# Substitutions in a minibinder against a SnoaL-like protein

The target is a SnoaL-like domain-containing protein from Pseudomonadota.

Target sequence: MTDSNPRHALYELACRYAQAVDRRDWPRLTALFTPDANLAGPGFRFDDRDAIVAGMRVIERYEATQHHVHNQLVTLDGGEADVETYGVACHVYVRDGVKRKLDWGLRYRDRCVFDSGTWRFAARTLHVDWAQDLPLEG

Starting binder sequence: MLERVSNAQTDEQLDAAFDELYEKYGNDPEVSPRLEYIKGVDMLGTKELLMEFLVVHIEFLKKKRGR

The predicted pose of the binder on its target:
């Protein structure tokens, strides 16, 4: 699929990240990053694509995850973009016999590059603005 | 370590895993600030997930330094 609107393509990139993680599709996640990309958040940093994917695989222990992609602002500069995306990362798990849901309210701040006909992450920083961890019925 | 953190069922198990990480890496300038951040996290679910990310971060630091 070719998208001539960079803003739509960058929104879709964020959605493809969410889908890849939530489906545990690690090859698809790998394809979204440049080889020397970094991913950082509070208390961690991964400095290449292999490390990023290895780090994200920790979410495999959750029964389910949903990474919701919300409002986004894009600043384009030729073949590069600064992107701020709001979202919620939801993680369902069991602790002490109780099903729980851990939610992180997130802002992603990204540097993206247009490479070989597609946008990829060159850097992604997660800011955790709030968290909730509550019992979940259902 | 990763499995230990991931399988923690109680505050005490998670705290013990954190204390071991702190003892081993508290003086490492690339790890220590992240440990200090995690030390201040009260919500156990968030703390556990951040610890899991940190363990993988540390494993990659060790590989980088071993080259």
């Amino acid at each position: 699929m070719t998208d001539s609107n960079p803003r739509h393509a960058l929104y879709e990139l964020a959605c493809r990240y969410a889908q890849a993680v939530d489906r545990r599709d690690w090859p698809r996640l790998t394809a979204l990053f440049t080889p020397d990309a970094n991913l950082a958040g509070p208390g961690f940093r991964f400095d290449d694509r292999d490390a990023i994917v290895a780090g994200m695989r920790v979410i495999e222990r959750y029964e389910a995850t949903q990474h919701h992609v919300h409002n986004q602002l894009v600043t384009l500069d030729g073949g590069e973009a600064d992107v701020e995306t709001y979202g919620v990362a939801c993680h369902v798990y069991v602790r002490d016999g109780v099903k729980r849901k851990l939610d992180w309210g997130l802002r992603y701040r990204d540097r993206c590059v247009f490479d070989s006909g597609t946008w990829r992450f060159a850097a992604r920083t997660l800011h955790v603005d709030w968290a909730q961890d509550l019992p979940l019925e259902g | 370590m990763l499995e230990r953190v991931s399988n923690a069922q109680t505050d005490e198990q998670l705290d013990a895993a954190f204390d071991e990480l702190y003892e081993k890496y508290g003086n490492d300038p690339e790890v220590s600030p992240r440990l200090e951040y995690i030390k201040g996290v009260d919500m156990l679910g968030t703390k556990e997930l951040l610890m899991e990310f940190l363990v993988v971060h540390i494993e990659f630091l060790k590989k980088k330094r071993g080259r």

Every structure and binding outcome here comes from computation, and nothing has been measured.

1. The starting binder is our first parent sequence, and F60, in its fourth helix, rests against target D50, A51 and A54. What does F60A do? Prediction: the candidate is expected to bind more weakly. Alanine makes no lasting contact, probably because it cannot reach that target helix. The parent sequence stays, since only a predicted gain replaces it.

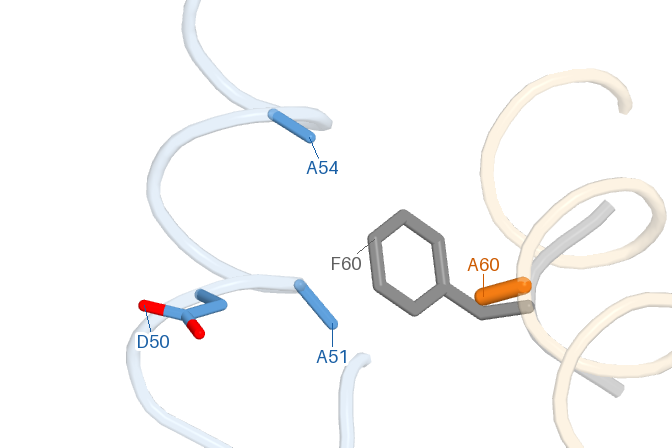
F60A beside target D50, A51 and A54, with the old side chain gray, the new one orange and target residues blue. Here and below, any dashes link polar atoms that lie close in one sampled model; the text counts only contacts that most of the models share.

2. Binder L50 lies against target P42, F44 and W104. How does L50M compare? Prediction: essentially no change. Methionine retains only the W104 contact, yet a flexible hydrophobic side chain seems an adequate replacement.

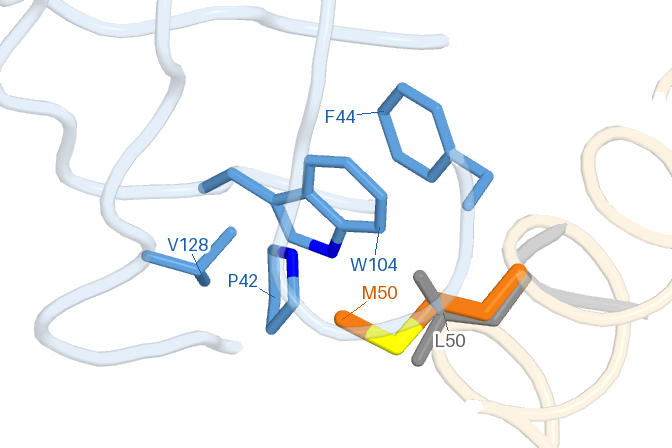
L50M with target P42, F44 and W104.

3. Binder G45 grazes target Y93, L102 and D133. What follows from G45Y? Prediction: a large loss. Tyrosine meets all three and target R95, while binder L44 and E48 stop packing against target R95 and R61, respectively. The ring may gain its contacts by displacing its neighbours.

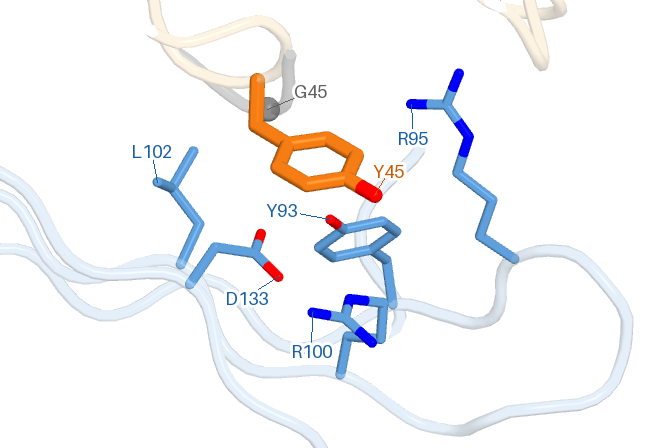
G45Y among target Y93, R95, L102 and D133.

4. Binder L54 only brushes target G43 and F44. What about L54R? Prediction: the effect is strongly negative. The modelled placement is too uncertain to give new contacts. Perhaps a charge is unwelcome beside target F44, or leucine supports the binder's own fold.

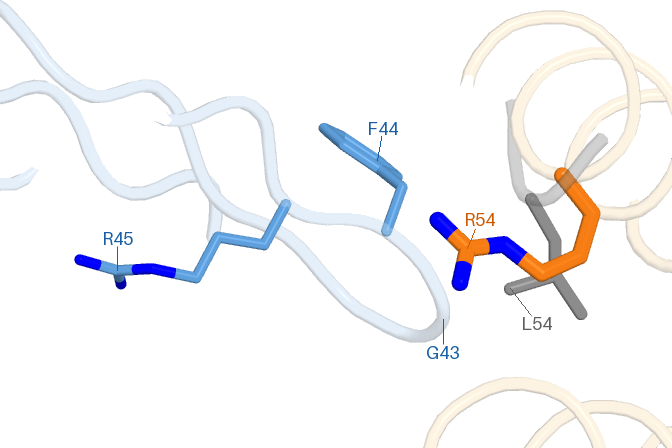
L54R near target G43, F44 and R45.

5. Binder S6 skims target R61, and binder V56 sits against target F46, A54 and G55. Where does S6Q+V56M lead? Prediction: a loss. Glutamine now lies against R61, and methionine adds target V58. These extra contacts do not explain the result, and neither substitution can be blamed alone.

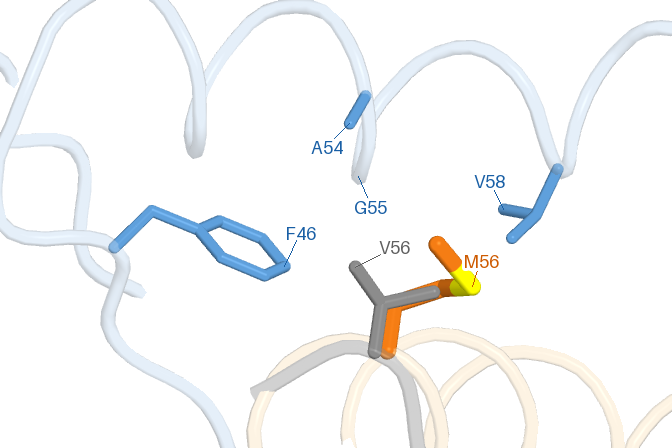
V56M with target F46, A54, G55 and V58.

6. Return to binder G45, in faint contact with target Y93, L102 and D133. How does G45W fare? Prediction: weaker binding is expected, though the loss is smaller than with tyrosine. Tryptophan reaches target R95 and D133, and binder L44 and E48 lose the same packing as before. Both rings seem to crowd this spot, although size alone does not explain their order.

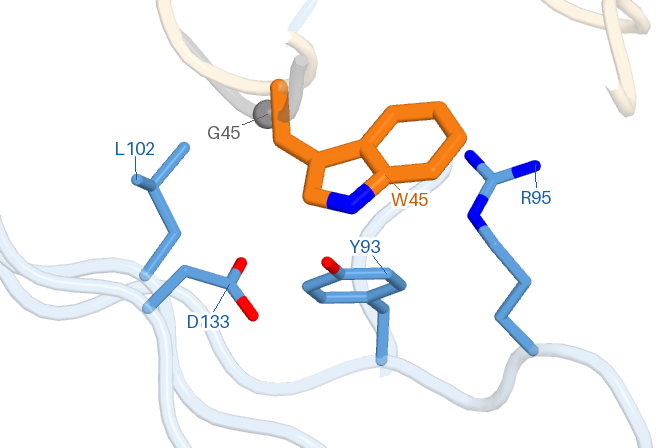
G45W among target Y93, R95, L102 and D133.

7. Binder L49 nestles among target Y62, H91 and W104. Does moving its branch point with L49I matter? Prediction: the effect is neutral. Isoleucine keeps Y62 and W104, while binder L50 and F53 lose W104 and binder L44 loses target R95. The contacts do not explain this tolerance, though the position does remain hydrophobic.

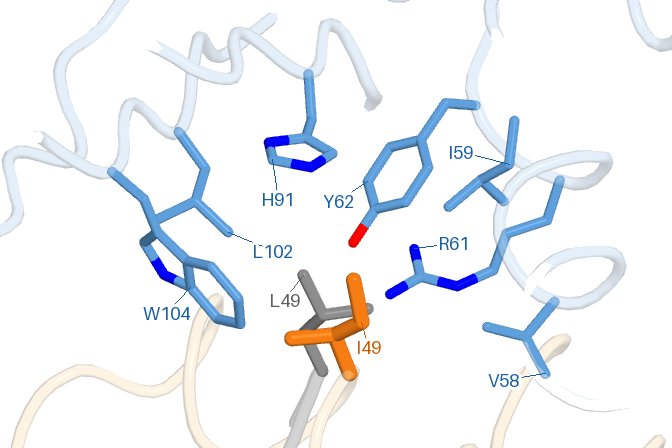
L49I beside target Y62, H91 and W104.

8. With the same leucine among target Y62, H91 and W104, what does L49R do? Prediction: this candidate is expected to bind far more weakly. Arginine touches Y62 and W104, as isoleucine does. Binder F53 loses W104, and target R61 trades packing with binder E48 for a hydrogen bond to the binder's S6 backbone. Burying a charge among aromatic rings is the likely cost.

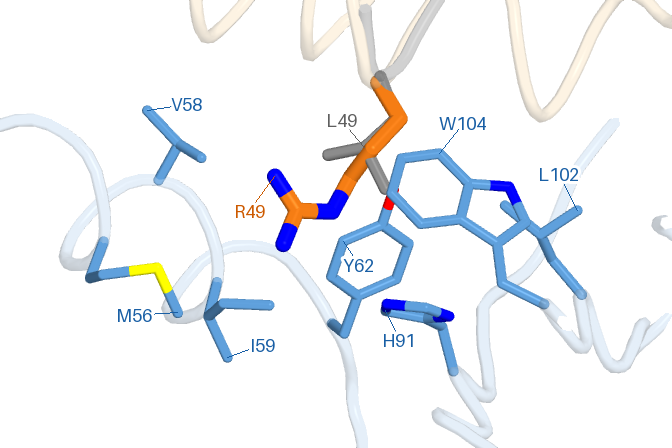
L49R beside target Y62, H91 and W104.

9. Binder F53 contacts target F44, F46, G55, M56, V58 and W104. What happens with F53A? Prediction: a large loss. Alanine scarcely reaches target F44, F46 and V58, and presumably leaves a hydrophobic pocket empty.

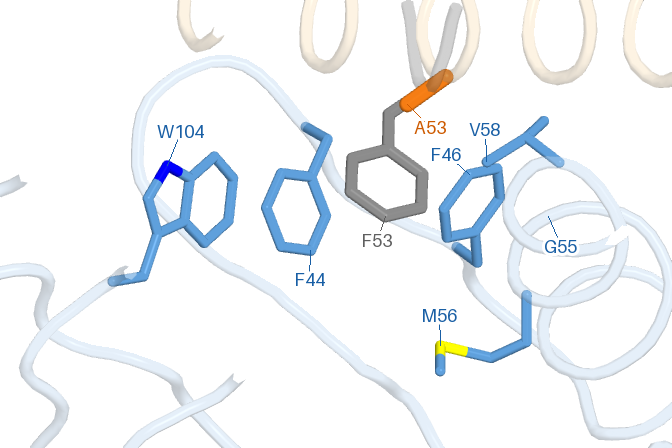
F53A with target F44, F46, M56, V58 and W104.

10. Binder L44 leans on target R95. What comes of L44F? Prediction: a gain, and this candidate becomes the parent sequence. Phenylalanine keeps the R95 contact, and the backbone of binder G45 gains a hydrogen bond to target D133. An aromatic face may suit arginine's flat, positively charged end better than leucine does.

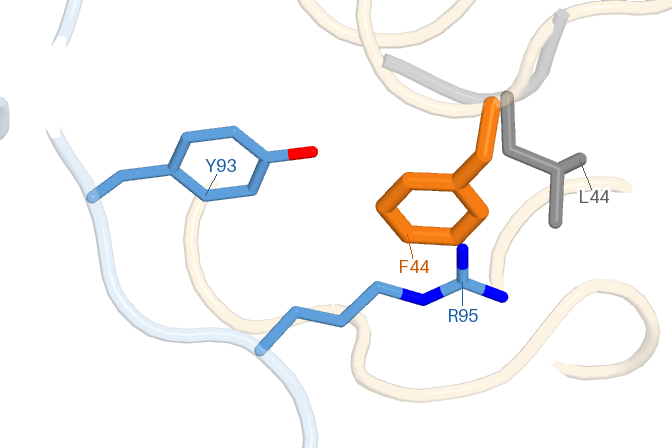
Binder L44F near target Y93 and R95.

11. Binder K64 makes glancing contact with target D47. Does K64N make a difference? Prediction: no appreciable change. Asparagine finds no consistent partner, suggesting that this peripheral position contributes little. Binder R34 also ceases to sit near the like charge of target R45, without evident benefit.

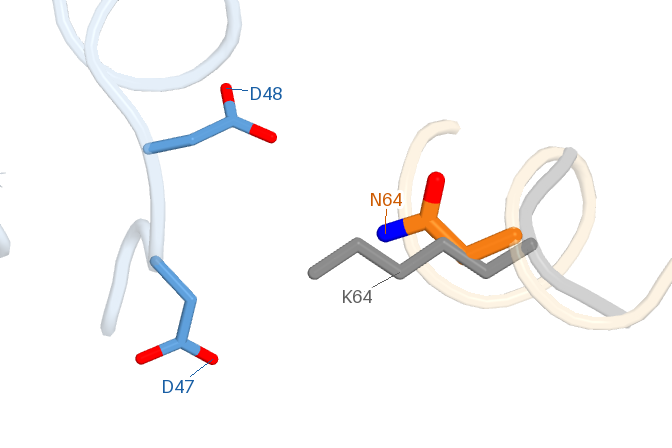
K64N near target D47 and D48.

12. In the binder's third helix, R34 lies on target G43 and F44, close to target R45. How does R34N fare? Prediction: tighter binding is expected, and R34N joins L44F in the parent sequence. Asparagine keeps the G43 and F44 contacts, although binder L50 loses target P42. Relief of repulsion between the two arginines is a plausible reason, though the previous candidate suggests that separating them is not always enough.

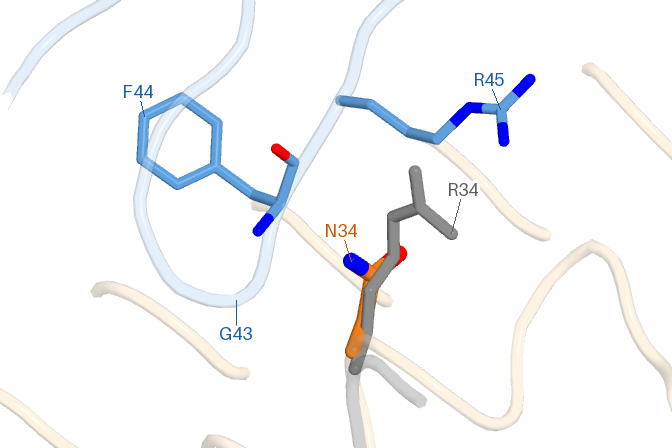
R34N beside target G43, F44 and R45.

13. Binder F53 now touches target F44, F46, G55, V58 and W104. What should we expect of F53I? Prediction: the effect is strongly negative. Isoleucine holds only target F44 and F46, and contacts shift at binder L50, V56 and H57. Together with F53A, this suggests that the pocket needs the ring's size and shape as well as its hydrophobicity.

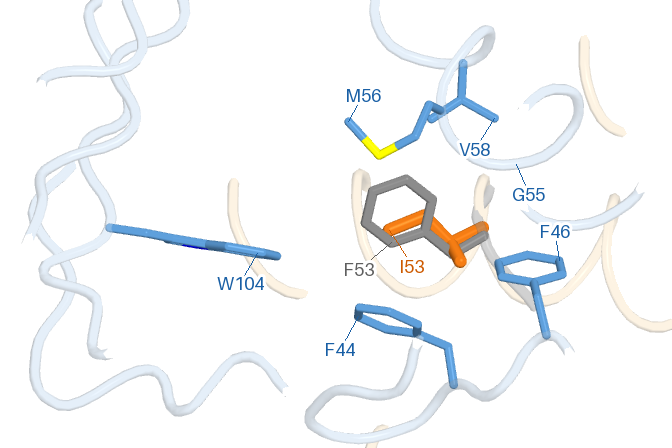
F53I with target F44, F46, G55, V58 and W104.

14. Binder E52 rests on target V58 and R61, forming a salt bridge with the latter. What does reversing the charge with E52R do? Prediction: roughly no change. Arginine keeps both neighbours and hydrogen bonds to target Y62 and the V58 backbone. R61 loses packing with binder E48 but bonds to the binder's S6 backbone. The new bonds may offset the repulsion that replaces the salt bridge.

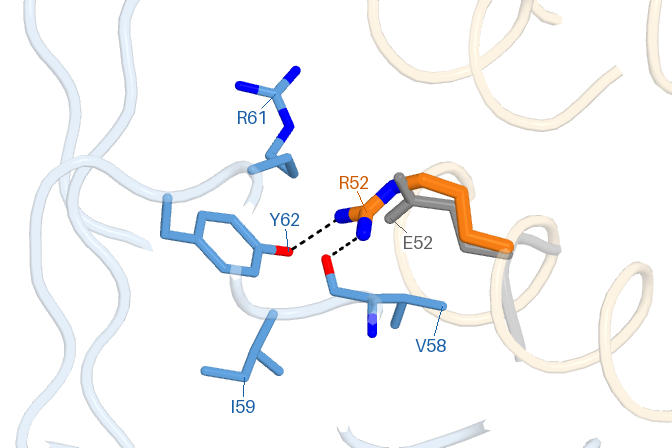
E52R with target V58, R61 and Y62.

15. Binder S6, in the first helix, hardly reaches target R61. What does S6D bring? Prediction: the candidate is level with the parent sequence. Aspartate lies against R61 and forms a salt bridge, whose attraction perhaps only repays the cost of shedding water.

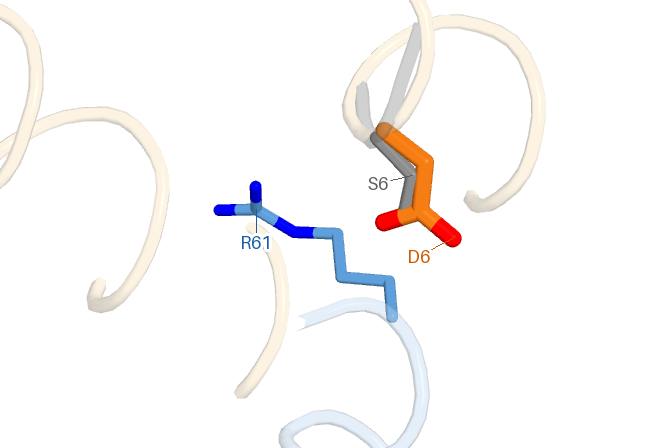
S6D beside target R61.

16. Binder D11 forms a salt bridge with target R95, and binder F44 lies against that same arginine. What is the effect of D11L+F44N? Prediction: a loss. Leucine has no stable target contact, and asparagine only grazes R95. Binder Q9 loses its hydrogen bonds to target R95 and D96, and binder L49 loses target Y62, although binder I38 gains target G43. A loosened hold around R95 is the likely cause, but the two substitutions cannot be separated.

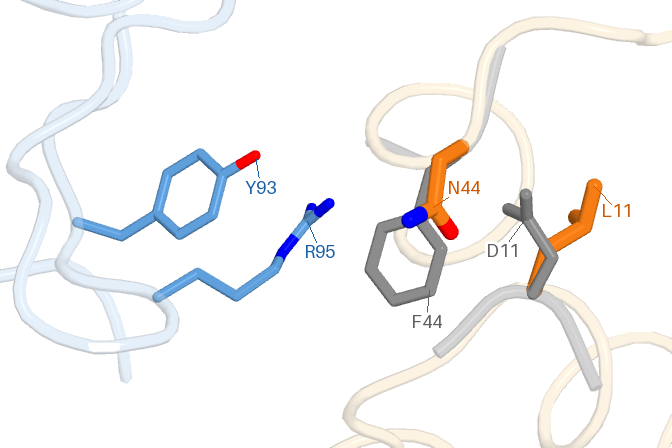
Binder D11L+F44N near target Y93 and R95.

17. Binder E48 packs and pairs its charge with target R61, while binder H57 touches target R45 and hydrogen bonds to its backbone. Where does E48Q+H57A take us? Prediction: the effect is positive, and both substitutions enter the parent sequence. Glutamine stays against R61 with a hydrogen bond, and alanine meets target F46. Binder N34 bonds to the backbone of target F44, and binder I38 and L50 reach target G43 and P42, respectively, while binder G45 loses its bond to target D133. The smaller alanine may let the binder settle closer, but the credit belongs to the pair.

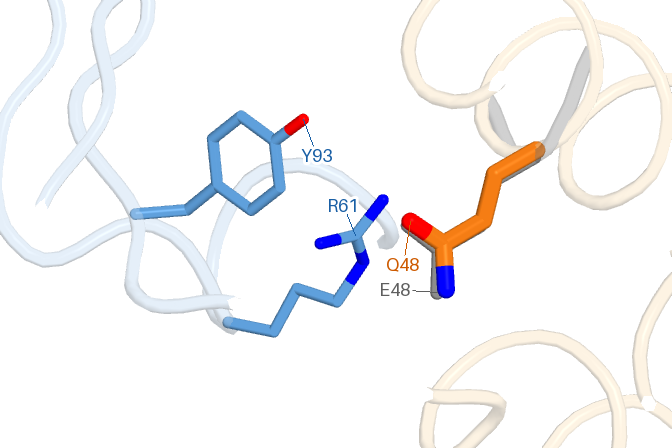
E48Q with target R61 and Y93.

18. Binder Y37 covers the target loop at P42 and G43. How does Y37N compare? Prediction: a neutral result. Asparagine only skims the loop, while binder N34 gains packing against target F44. Either that compensates, or the ring contributes little.

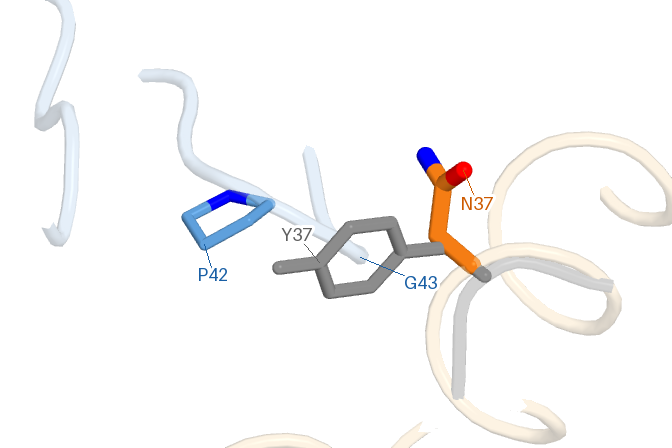
Y37N beside target P42 and G43.

19. Binder E52 still touches target V58 and forms its salt bridge with target R61. What does E52R do now that the binder carries Q48 and A57? Prediction: again, little difference. Arginine contacts both target residues and hydrogen bonds to the V58 backbone. R61 leaves binder Q48 for a salt bridge with binder E3 and a hydrogen bond with binder N7, and binder G45 regains target D133. This exchange of partners may balance the nearby like charges.

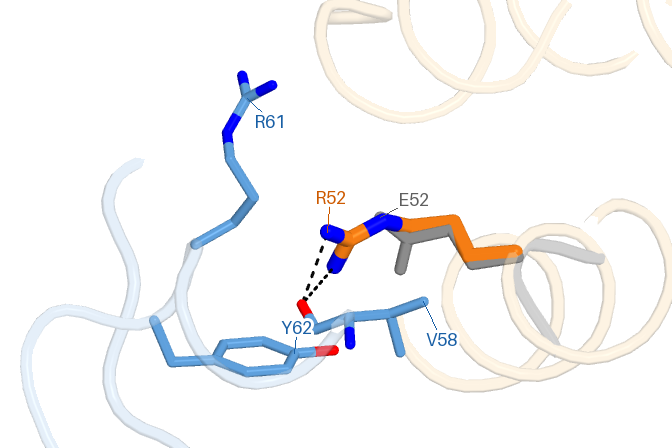
E52R near target V58, R61 and Y62.

The best design overall is candidate 17, which carries R34N+L44F+E48Q+H57A and is predicted to bind far more tightly than the starting binder, with a confidently modelled interface.

Final binder sequence: MLERVSNAQTDEQLDAAFDELYEKYGNDPEVSPNLEYIKGVDMFGTKQLLMEFLVVAIEFLKKKRGR

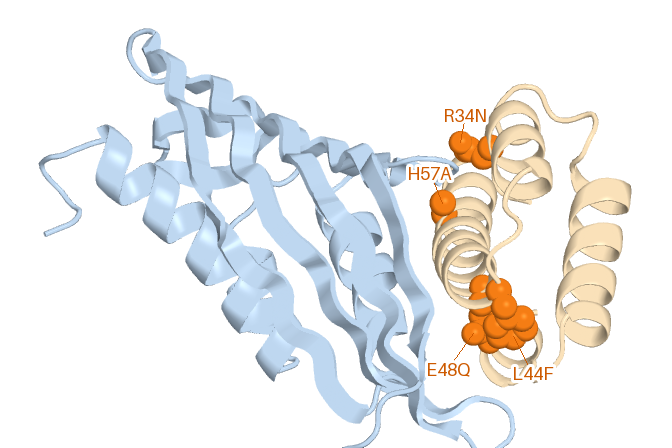
The final complex, with the target pale blue, the binder pale orange and side chains that differ from the start as orange spheres.

What does this target want from a binder? The predictions favor a hydrophobic face on the binder's fourth helix. Its F53 fills the pocket lined by target F44, F46, V58 and W104, where neither alanine nor isoleucine suffices, and its F60 reaches target A51 and A54. Binder positions 49 and 50 accept the conservative hydrophobic replacements tried, while position 45 does best as glycine and position 54 as leucine.

Around that face, the predictions favor an aromatic ring at binder position 44 against target R95, with binder D11 kept alongside, and a neutral asparagine at position 34 near target R45. They also favor binder Q48 and A57 as a pair. Binder positions 6, 37, 52 and 64 show some latitude. The changes to avoid are shrinking binder F53 or F60, putting large rings at position 45, and placing arginine at 49 or 54. An added contact or salt bridge does not by itself bring a predicted gain.